The binder covers a surface of the target built from a pair of strands, a helix beside them and the loops that connect these parts. The target is an IrrE N-terminal-like domain-containing protein from Propionibacteriaceae, and the sequence shown may be one domain of it. The binder is a minibinder of 72 residues.

Target sequence: MMRSCNPWQYLKSRPDITVVWAGLLPGRARGLTDGHSTIWIRTGLTQRERRCTLAHELVHIAHHHVGHQTPAVEAQVRVETARAMLPDLAPIIDGLRWGHSWWEIADDLWVTEDVLACRLDHLTPTERRTIEEAAPFAPQL
Starting binder: MVTKEELEKIIDYLLDVKKELAKEFGSRKEVAKALAEVANEVVQELGLSDKDSVEVFQRLGFAVYTLPGELN

Folding the sequences together gives this model.
């Protein structure tokens, strides 16, 4: 079974990137980045929320996204983050076959439910067939 | 509650602050951290809406991560 991406381990390989813990961010944002080398993460987030927020901001830095991004670009970042955090369908399929809800599967895989939802909303046709064949009684995809 | 014109003045002021911080600090990281602190103080003190606060930060060069329904 393949493991999920660990953004904290990736961060250790990038000493040029700094994480700042912030008690307050604009608009109750979970995270903020300058697109270069600094990531802010709001305090008080759950471990899963911190993990997914870090991954999201790292995608922005990887693309050198400085300043405002369009809704289309932000949507692509969310899809890329979800695929990076959940690269393997096998543990998702296992959860579906066991009868787990999406929030249980997200919890087991150390992601937020919105990340799992994004992954499942952006399956390739091959991936969708794989899930449907392996978990034919799974609730609505 | 601020008007669109007042918001532009706030953004212009903070862009000037960014320029001054760049003169005083030798690194992008120090400038970005100091700017984020000043901008947070300004948006809080002026009581800007969540939407306007996010726009201020976006105009200053930050990407802001929120989820749908977390911003009014």
């Amino acid at each position: 079974m393949m493991r999920s991406c660990n953004p904290w381990q990736y961060l250790k390989s990038r000493p040029d990137i700094t994480v700042v813990w912030a008690g307050l961010l604009p608009g109750r944002a979970r995270g903020l980045t300058d697109g270069h080398s600094t990531i802010w993460i709001r305090t008080g987030l759950t471990q899963r929320e911190r993990r997914c927020t870090l991954a999201h901001e790292l995608v922005h830095i990887a693309h050198h996204h400085v300043g405002h991004q369009t809704p289309a670009v932000e949507a692509q970042v969310r899809v890329e983050t979800a695929r990076a955090m959940l690269p393997d369908l096998a543990p998702i399929i296992d959860g579906l076959r066991w009868g787990h809800s999406w929030w249980e599967i997200a919890d087991d895989l150390w992601v937020t439910e919105d990340v799992l939802a994004c992954r499942l909303d952006h399956l390739t046709p091959t991936e969708r067939r794989t899930i449907e064949e392996a978990a034919p009684f799974a609730p609505q995809l | 509650m601020v008007t669109k014109e007042e918001l532009e003045k706030i953004i212009d002021y903070l862009l000037d602050v960014k320029k001054e911080l760049a003169k005083e600090f030798g690194s992008r990281k120090e400038v970005a951290k100091a700017l984020a602190e000043v901008a947070n103080e300004v948006v809080q003190e002026l009581g800007l809406s969540d939407k306007d606060s996010v726009e201020v930060f976006q105009r200053l060069g930050f990407a802001v991560y929120t989820l749908p329904g977390e911003l009014n």

On the target, the loop from Leu24 to Ala29 leads into a strand running from Arg30 to Thr33. Trp40 lies on the neighbouring strand, His56 and His60 on a helix, and His68 in another loop. The binder meets this surface with its second and third helices, then with a loop and a short strand, residues 63 to 65, whose backbone hydrogen-bonds to the target's Arg30, Gly31 and Thr33.

Everything here is computed, not measured: structures of the binder and target together are modelled, and the binding outcomes are predictions drawn from those models. Each variant is compared with the parent, the best design so far.

### Phe62 to Trp

Phe62 sits in the binder's loop just before its strand. What happens when this aromatic side chain is replaced by a larger one?

The variant is a far poorer predicted binder, so the parent stays. Phe62 lies against the target's Leu32, Asp34 and Trp40. Trp62 keeps all three and adds Thr33, so the contacts do not explain the loss. One inference is that the larger ring system is simply too big for this site.

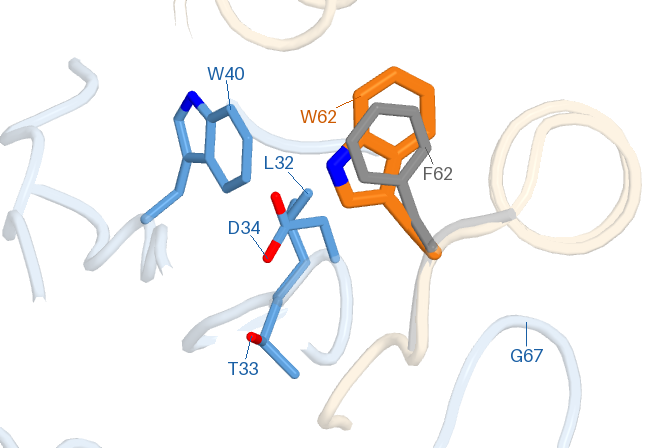
Phe62 to Trp, with target residues Leu32, Thr33, Asp34, Trp40 and Gly67; the old side chain is gray, the new one orange and the target blue. Throughout, dashed lines are the polar contacts of just the one model drawn; the description keeps to bonds found in a majority of the models.

### Asp50 to Arg

Asp50 is on the binder's third helix. What does reversing its charge do?

This mutation brings a plain predicted loss, and the parent is kept. Asp50 touches the target's Gly27. Arg50 still does, but it also comes up against Arg28 of the target. Two positive charges close together repel, which probably accounts for the drop.

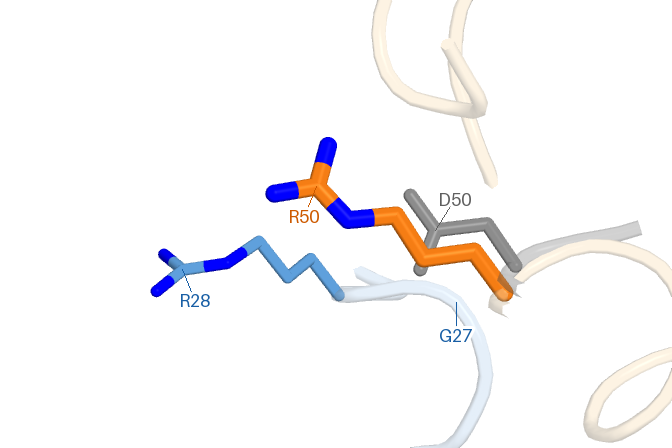
Asp50 to Arg, with target residues Gly27 and Arg28.

### Phe62 to Tyr

Back at the loop position, how does an aromatic ring of the same size with an added hydroxyl compare?

It scores level with the parent, which is not replaced. Tyr62 rests on the same target residues as Phe62 did: Leu32, Asp34 and Trp40. The ring seems to matter here, while the hydroxyl makes little difference.

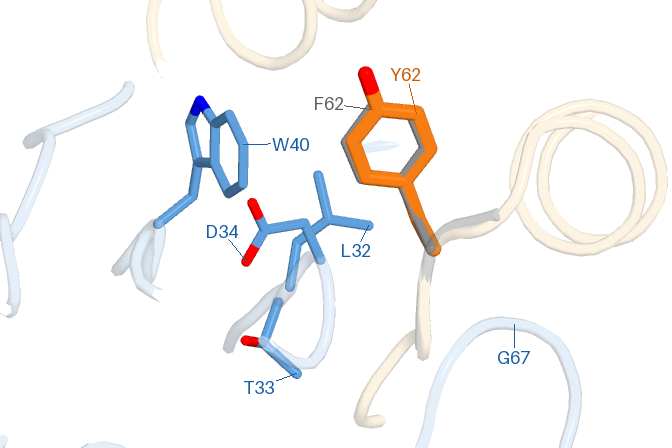
Phe62 to Tyr, with target residues Leu32, Thr33, Asp34, Trp40 and Gly67.

### Gln58 to Leu

Gln58 is near the end of the third helix. Can a greasy side chain of similar size stand in for a polar one?

The modelled interface deteriorates sharply, and the parent remains. Gln58 hydrogen-bonds to the target's His68 and lies against it. Leu58 cannot form that bond and only grazes Gly67 and His68. Elsewhere, the binder's Lys33 gains contact with Thr38 and its Tyr65 with Arg78, but this does not make up the difference. The missing hydrogen bond is the likeliest reason.

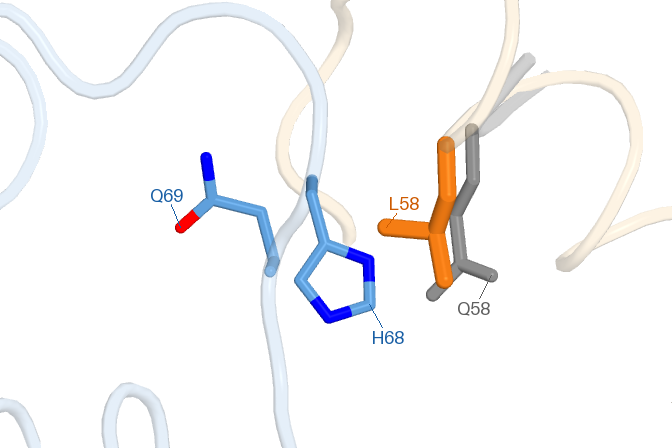
Gln58 to Leu, with target residues His68 and Gln69.

### Phe62 to Ala

What if the side chain at 62 is cut back to a single methyl group?

The variant scores far below the parent, which stands. Phe62 covers Leu32, Asp34 and Trp40 on the target. With Ala62 the model settles on no placement it can trust, so there are no new contacts to read. The likely cause is the loss of the large hydrophobic surface that the ring supplied.

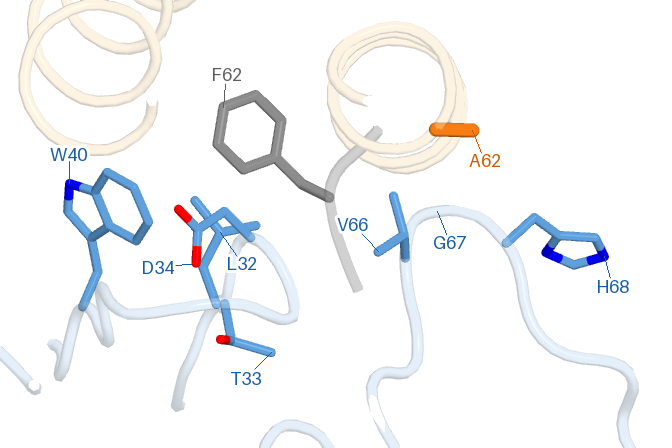
Phe62 to Ala, laid onto the earlier design's pose, with target residues Leu32, Thr33, Asp34, Trp40, Val66, Gly67 and His68.

### Tyr65 to Arg

Tyr65 is on the binder's strand. How does a long, positively charged side chain fare in its place?

It makes a far poorer predicted binder, and the parent is retained. The backbone hydrogen bonds to the target's Arg30 and Gly31 survive, as does contact with Gly31, Thr53 and His56. What changes is at Arg30: Tyr65 lay against it, whereas Arg65 places a second positive charge nearby. Repulsion is the probable reason.

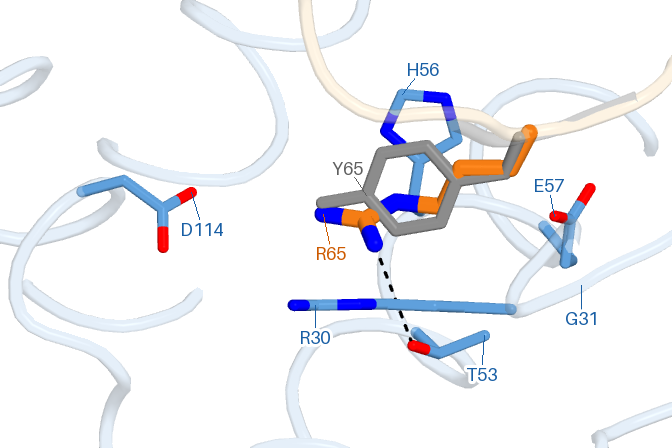
Tyr65 to Arg, with target residues Arg30, Gly31, Thr53, His56, Glu57 and Asp114.

### Tyr65 to Phe

Does the hydroxyl of Tyr65 matter?

Apparently not: the two designs are predicted to bind about equally well, and the parent carries on. Phe65 keeps the backbone hydrogen bonds to Arg30 and Gly31 and the contacts with Arg30, Gly31, Thr53 and His56 of the target. Since the hydroxyl made no hydrogen bond to the target in the model, little is lost with it.

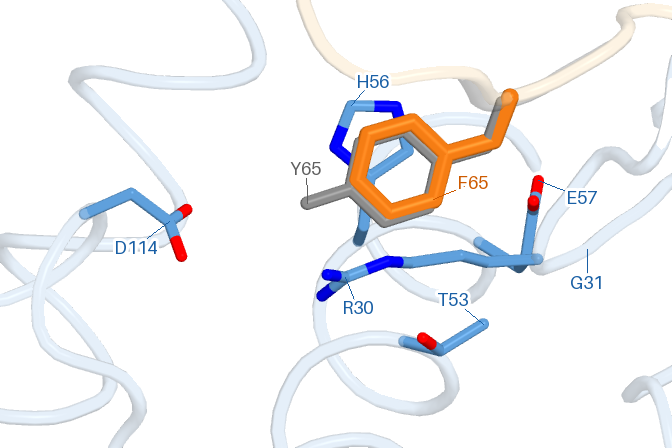
Tyr65 to Phe, with target residues Arg30, Gly31, Thr53, His56, Glu57 and Asp114.

### Gln44 to Met

Gln44 lies toward the end of the second helix. Is a hydrophobic side chain any different there?

The prediction barely moves, so the parent is unchanged. Both Gln44 and Met44 lie against a single target residue, Leu24. Met might be expected to suit a leucine better, but one contact may be too little for that to show.

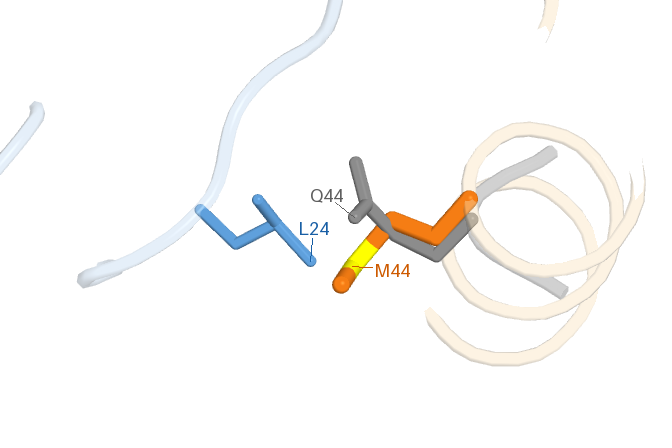
Gln44 to Met, with target residue Leu24.

### Tyr65 to Leu

What happens if position 65 stays hydrophobic but gives up its ring?

A large predicted loss follows, and the parent holds its place. Leu65 keeps the backbone hydrogen bonds and still meets Gly31, Thr53 and His56, but it no longer covers the target's Arg30. Nearby, the binder's Leu67 loses Asp114 and its Glu70 loses a salt bridge with Arg30, while Gln58 gains a backbone hydrogen bond with His68. The smaller, ringless side chain probably leaves the area around Arg30 poorly covered.

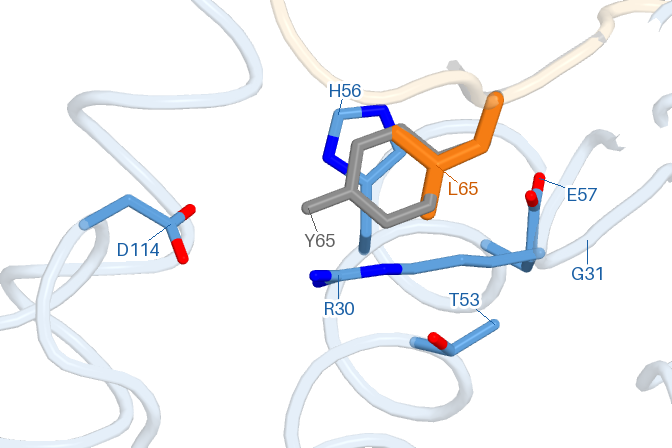
Tyr65 to Leu, with target residues Arg30, Gly31, Thr53, His56, Glu57 and Asp114.

### Ala36 to Pro

Ala36 is in the middle of the second helix, where proline is usually unwelcome. Does it do harm here?

No clear change is predicted, and the parent stays in place. Ala36 touches the target's Trp40, and Pro36 touches Trp40 and Leu32. The extra contact brings no visible benefit. Proline commonly disturbs helices, so this result deserves caution.

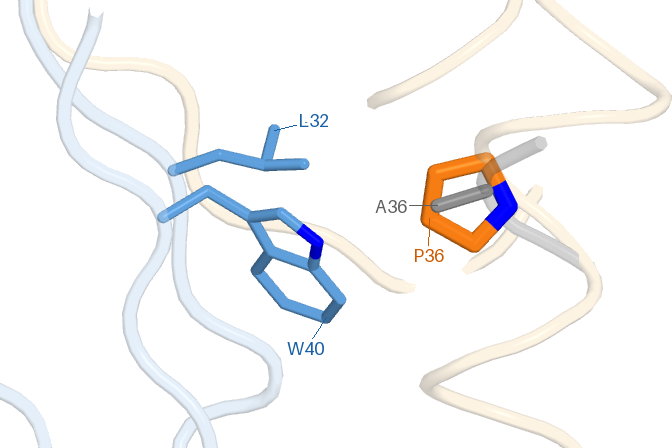
Ala36 to Pro, with target residues Leu32 and Trp40.

### Leu67 to Met

Leu67 is in the loop after the strand. What does swapping one hydrophobic side chain for another do?

The variant and the parent score about the same, and the parent is kept. Met67 lies against the target's Arg30 and Asp114, just as Leu67 did. The salt bridge between the binder's Glu70 and Arg30 disappears from the model, yet the prediction hardly shifts, which suggests that this bridge contributes little.

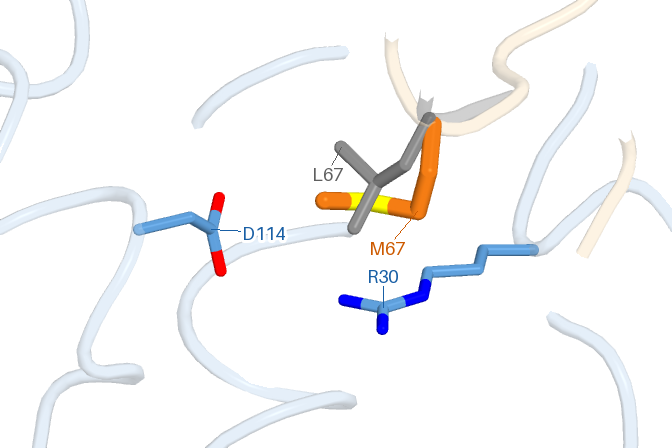
Leu67 to Met, with target residues Arg30 and Asp114.

### Asn40 to Met

Asn40 is on the second helix. Is a polar or a hydrophobic side chain the better choice there?

With Met40 the design is a better predicted binder, and it becomes the new parent. Asn40 hydrogen-bonded to the backbone of the target's Leu24. Met40 gives up that bond and lies across Leu24, Leu25 and Pro26. This patch is hydrophobic, so the broader greasy contact probably outweighs the lost hydrogen bond.

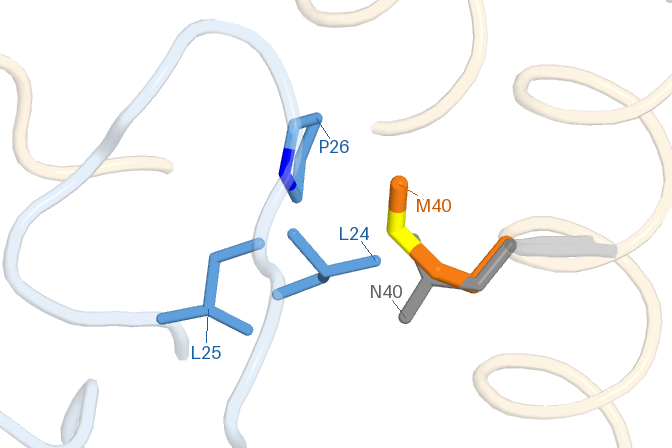
Asn40 to Met, with target residues Leu24, Leu25 and Pro26.

### Gln44 to Lys

With Met40 now in the parent, can position 44 carry a positive charge?

It can, with little predicted effect either way, and the parent is not replaced. Gln44 lies against the target's Leu24, which Lys44 only brushes. Losing most of this contact costs almost nothing, in keeping with a minor role for the position.

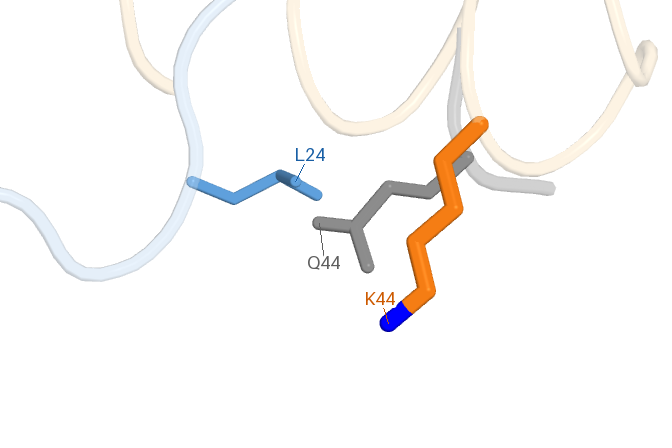
Gln44 to Lys, with target residue Leu24.

### Tyr65 to Asn

How does a small polar side chain perform at position 65?

It comes out roughly even with the parent, which continues. Asn65 keeps the backbone hydrogen bonds to Arg30 and Gly31 and the contacts with Gly31 and His56. It loses the target's Arg30 and Thr53 as packing partners but hydrogen-bonds to Glu57, and the binder's Val64 now reaches Pro26. The new hydrogen bond may offset the lost packing.

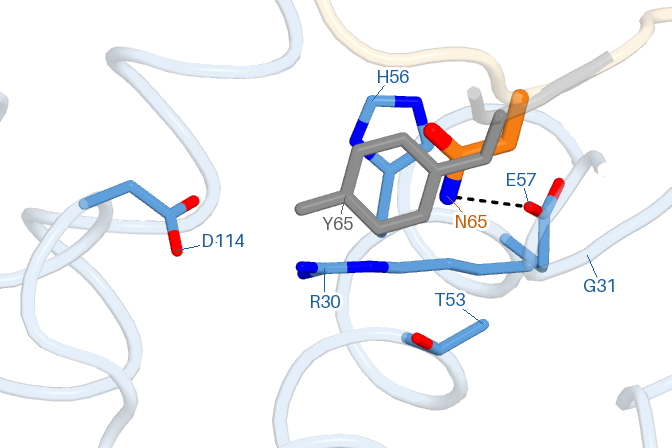
Tyr65 to Asn, with target residues Arg30, Gly31, Thr53, His56, Glu57 and Asp114.

### Ser53 to Ala

Ser53 is on the third helix. Does its hydroxyl contribute anything?

There is no real predicted difference, so the parent remains. Ser53 and Ala53 both rest against the target's Pro26. The hydroxyl made no hydrogen bond to the target in the model, so removing it changes little.

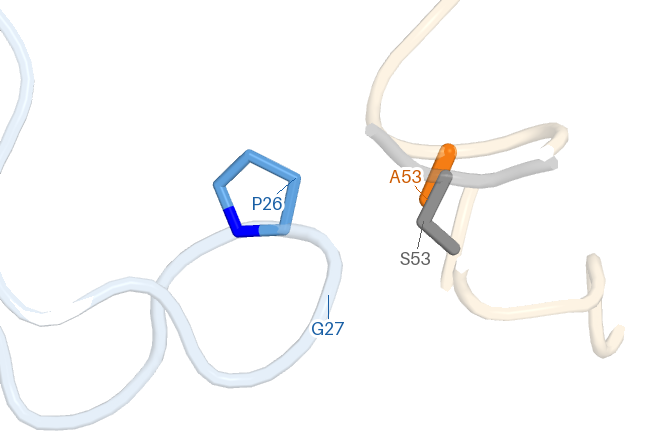
Ser53 to Ala, with target residues Pro26 and Gly27.

### Ala63 to Asn

Ala63 opens the binder's strand. What does a polar side chain do in its place?

The modelled interface improves, and this variant becomes the parent, carrying both Met40 and Asn63. The backbone hydrogen bond with the target's Thr33 and the contact with His60 are kept. Asn63 adds hydrogen bonds to His60, Glu74 and the backbone of Gly67, and the binder's Val64 gains contact with Pro26. The new hydrogen bonds, which alanine's side chain cannot make, are the likely source of the gain.

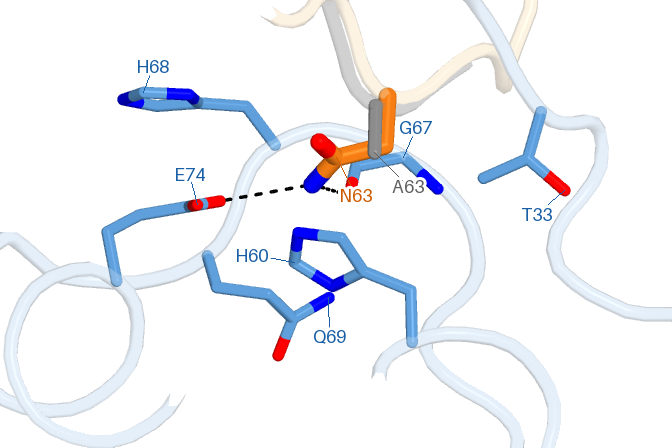
Ala63 to Asn, with target residues Thr33, His60, Gly67, His68, Gln69 and Glu74.

### Phe62 to Leu

At position 62, is a hydrophobic side chain without a ring enough?

It is not, by a large predicted margin, and the parent stands. Leu62 still meets the target's Asp34 and Trp40 but loses Leu32. The binder's Ala32 also loses Asp34, and its Val64 loses Pro26. A smaller side chain with no aromatic ring probably fills this site too poorly.

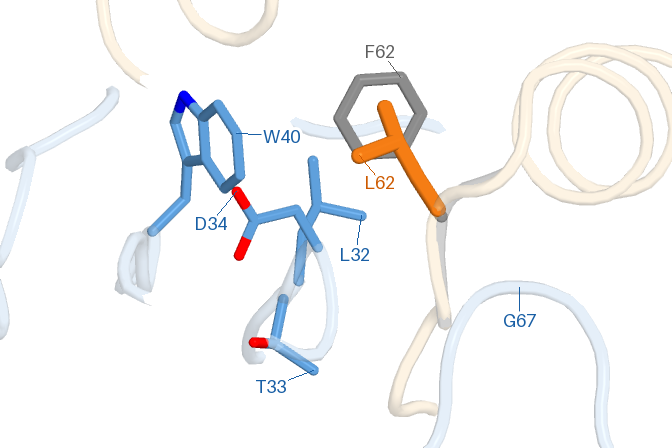
Phe62 to Leu, with target residues Leu32, Thr33, Asp34, Trp40 and Gly67.

### What this target wants from a binder

The best design overall is the starting binder with two mutations, Asn40 to Met and Ala63 to Asn. It scores far above the start, and its modelled interface is a confident one.

Final binder: MVTKEELEKIIDYLLDVKKELAKEFGSRKEVAKALAEVAMEVVQELGLSDKDSVEVFQRLGFNVYTLPGELN

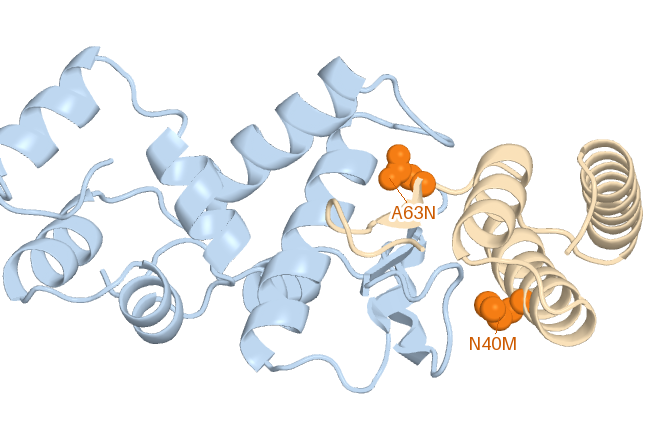
The whole final complex, with the target pale blue, the binder pale orange and the side chains that differ from the start shown as orange spheres.

The predictions favor a single aromatic ring at position 62, against the target's Leu32, Asp34 and Trp40. Phe and Tyr serve equally well, while Trp, Leu and Ala all cost a great deal. At position 63 they favor a side chain that can hydrogen-bond, as Asn does with His60, Glu74 and the backbone of Gly67. At position 40 they favor a hydrophobic side chain over Leu24, Leu25 and Pro26.

Gln58 is best kept for its hydrogen bond to His68, though only Leu was tried in its place. Position 65 is more selective than it first looks: Tyr, Phe and Asn are predicted to do about equally well, but Leu and Arg do far worse, so neither a ring nor hydrophobicity alone sums it up.

Positive charge is best avoided near the target's Arg28 and Arg30, as Arg at positions 50 and 65 suggests. Positions 36, 44, 53 and 67 tolerate the changes tried, so they offer freedom more than predicted affinity. Whether any of these designs binds in reality remains to be tested.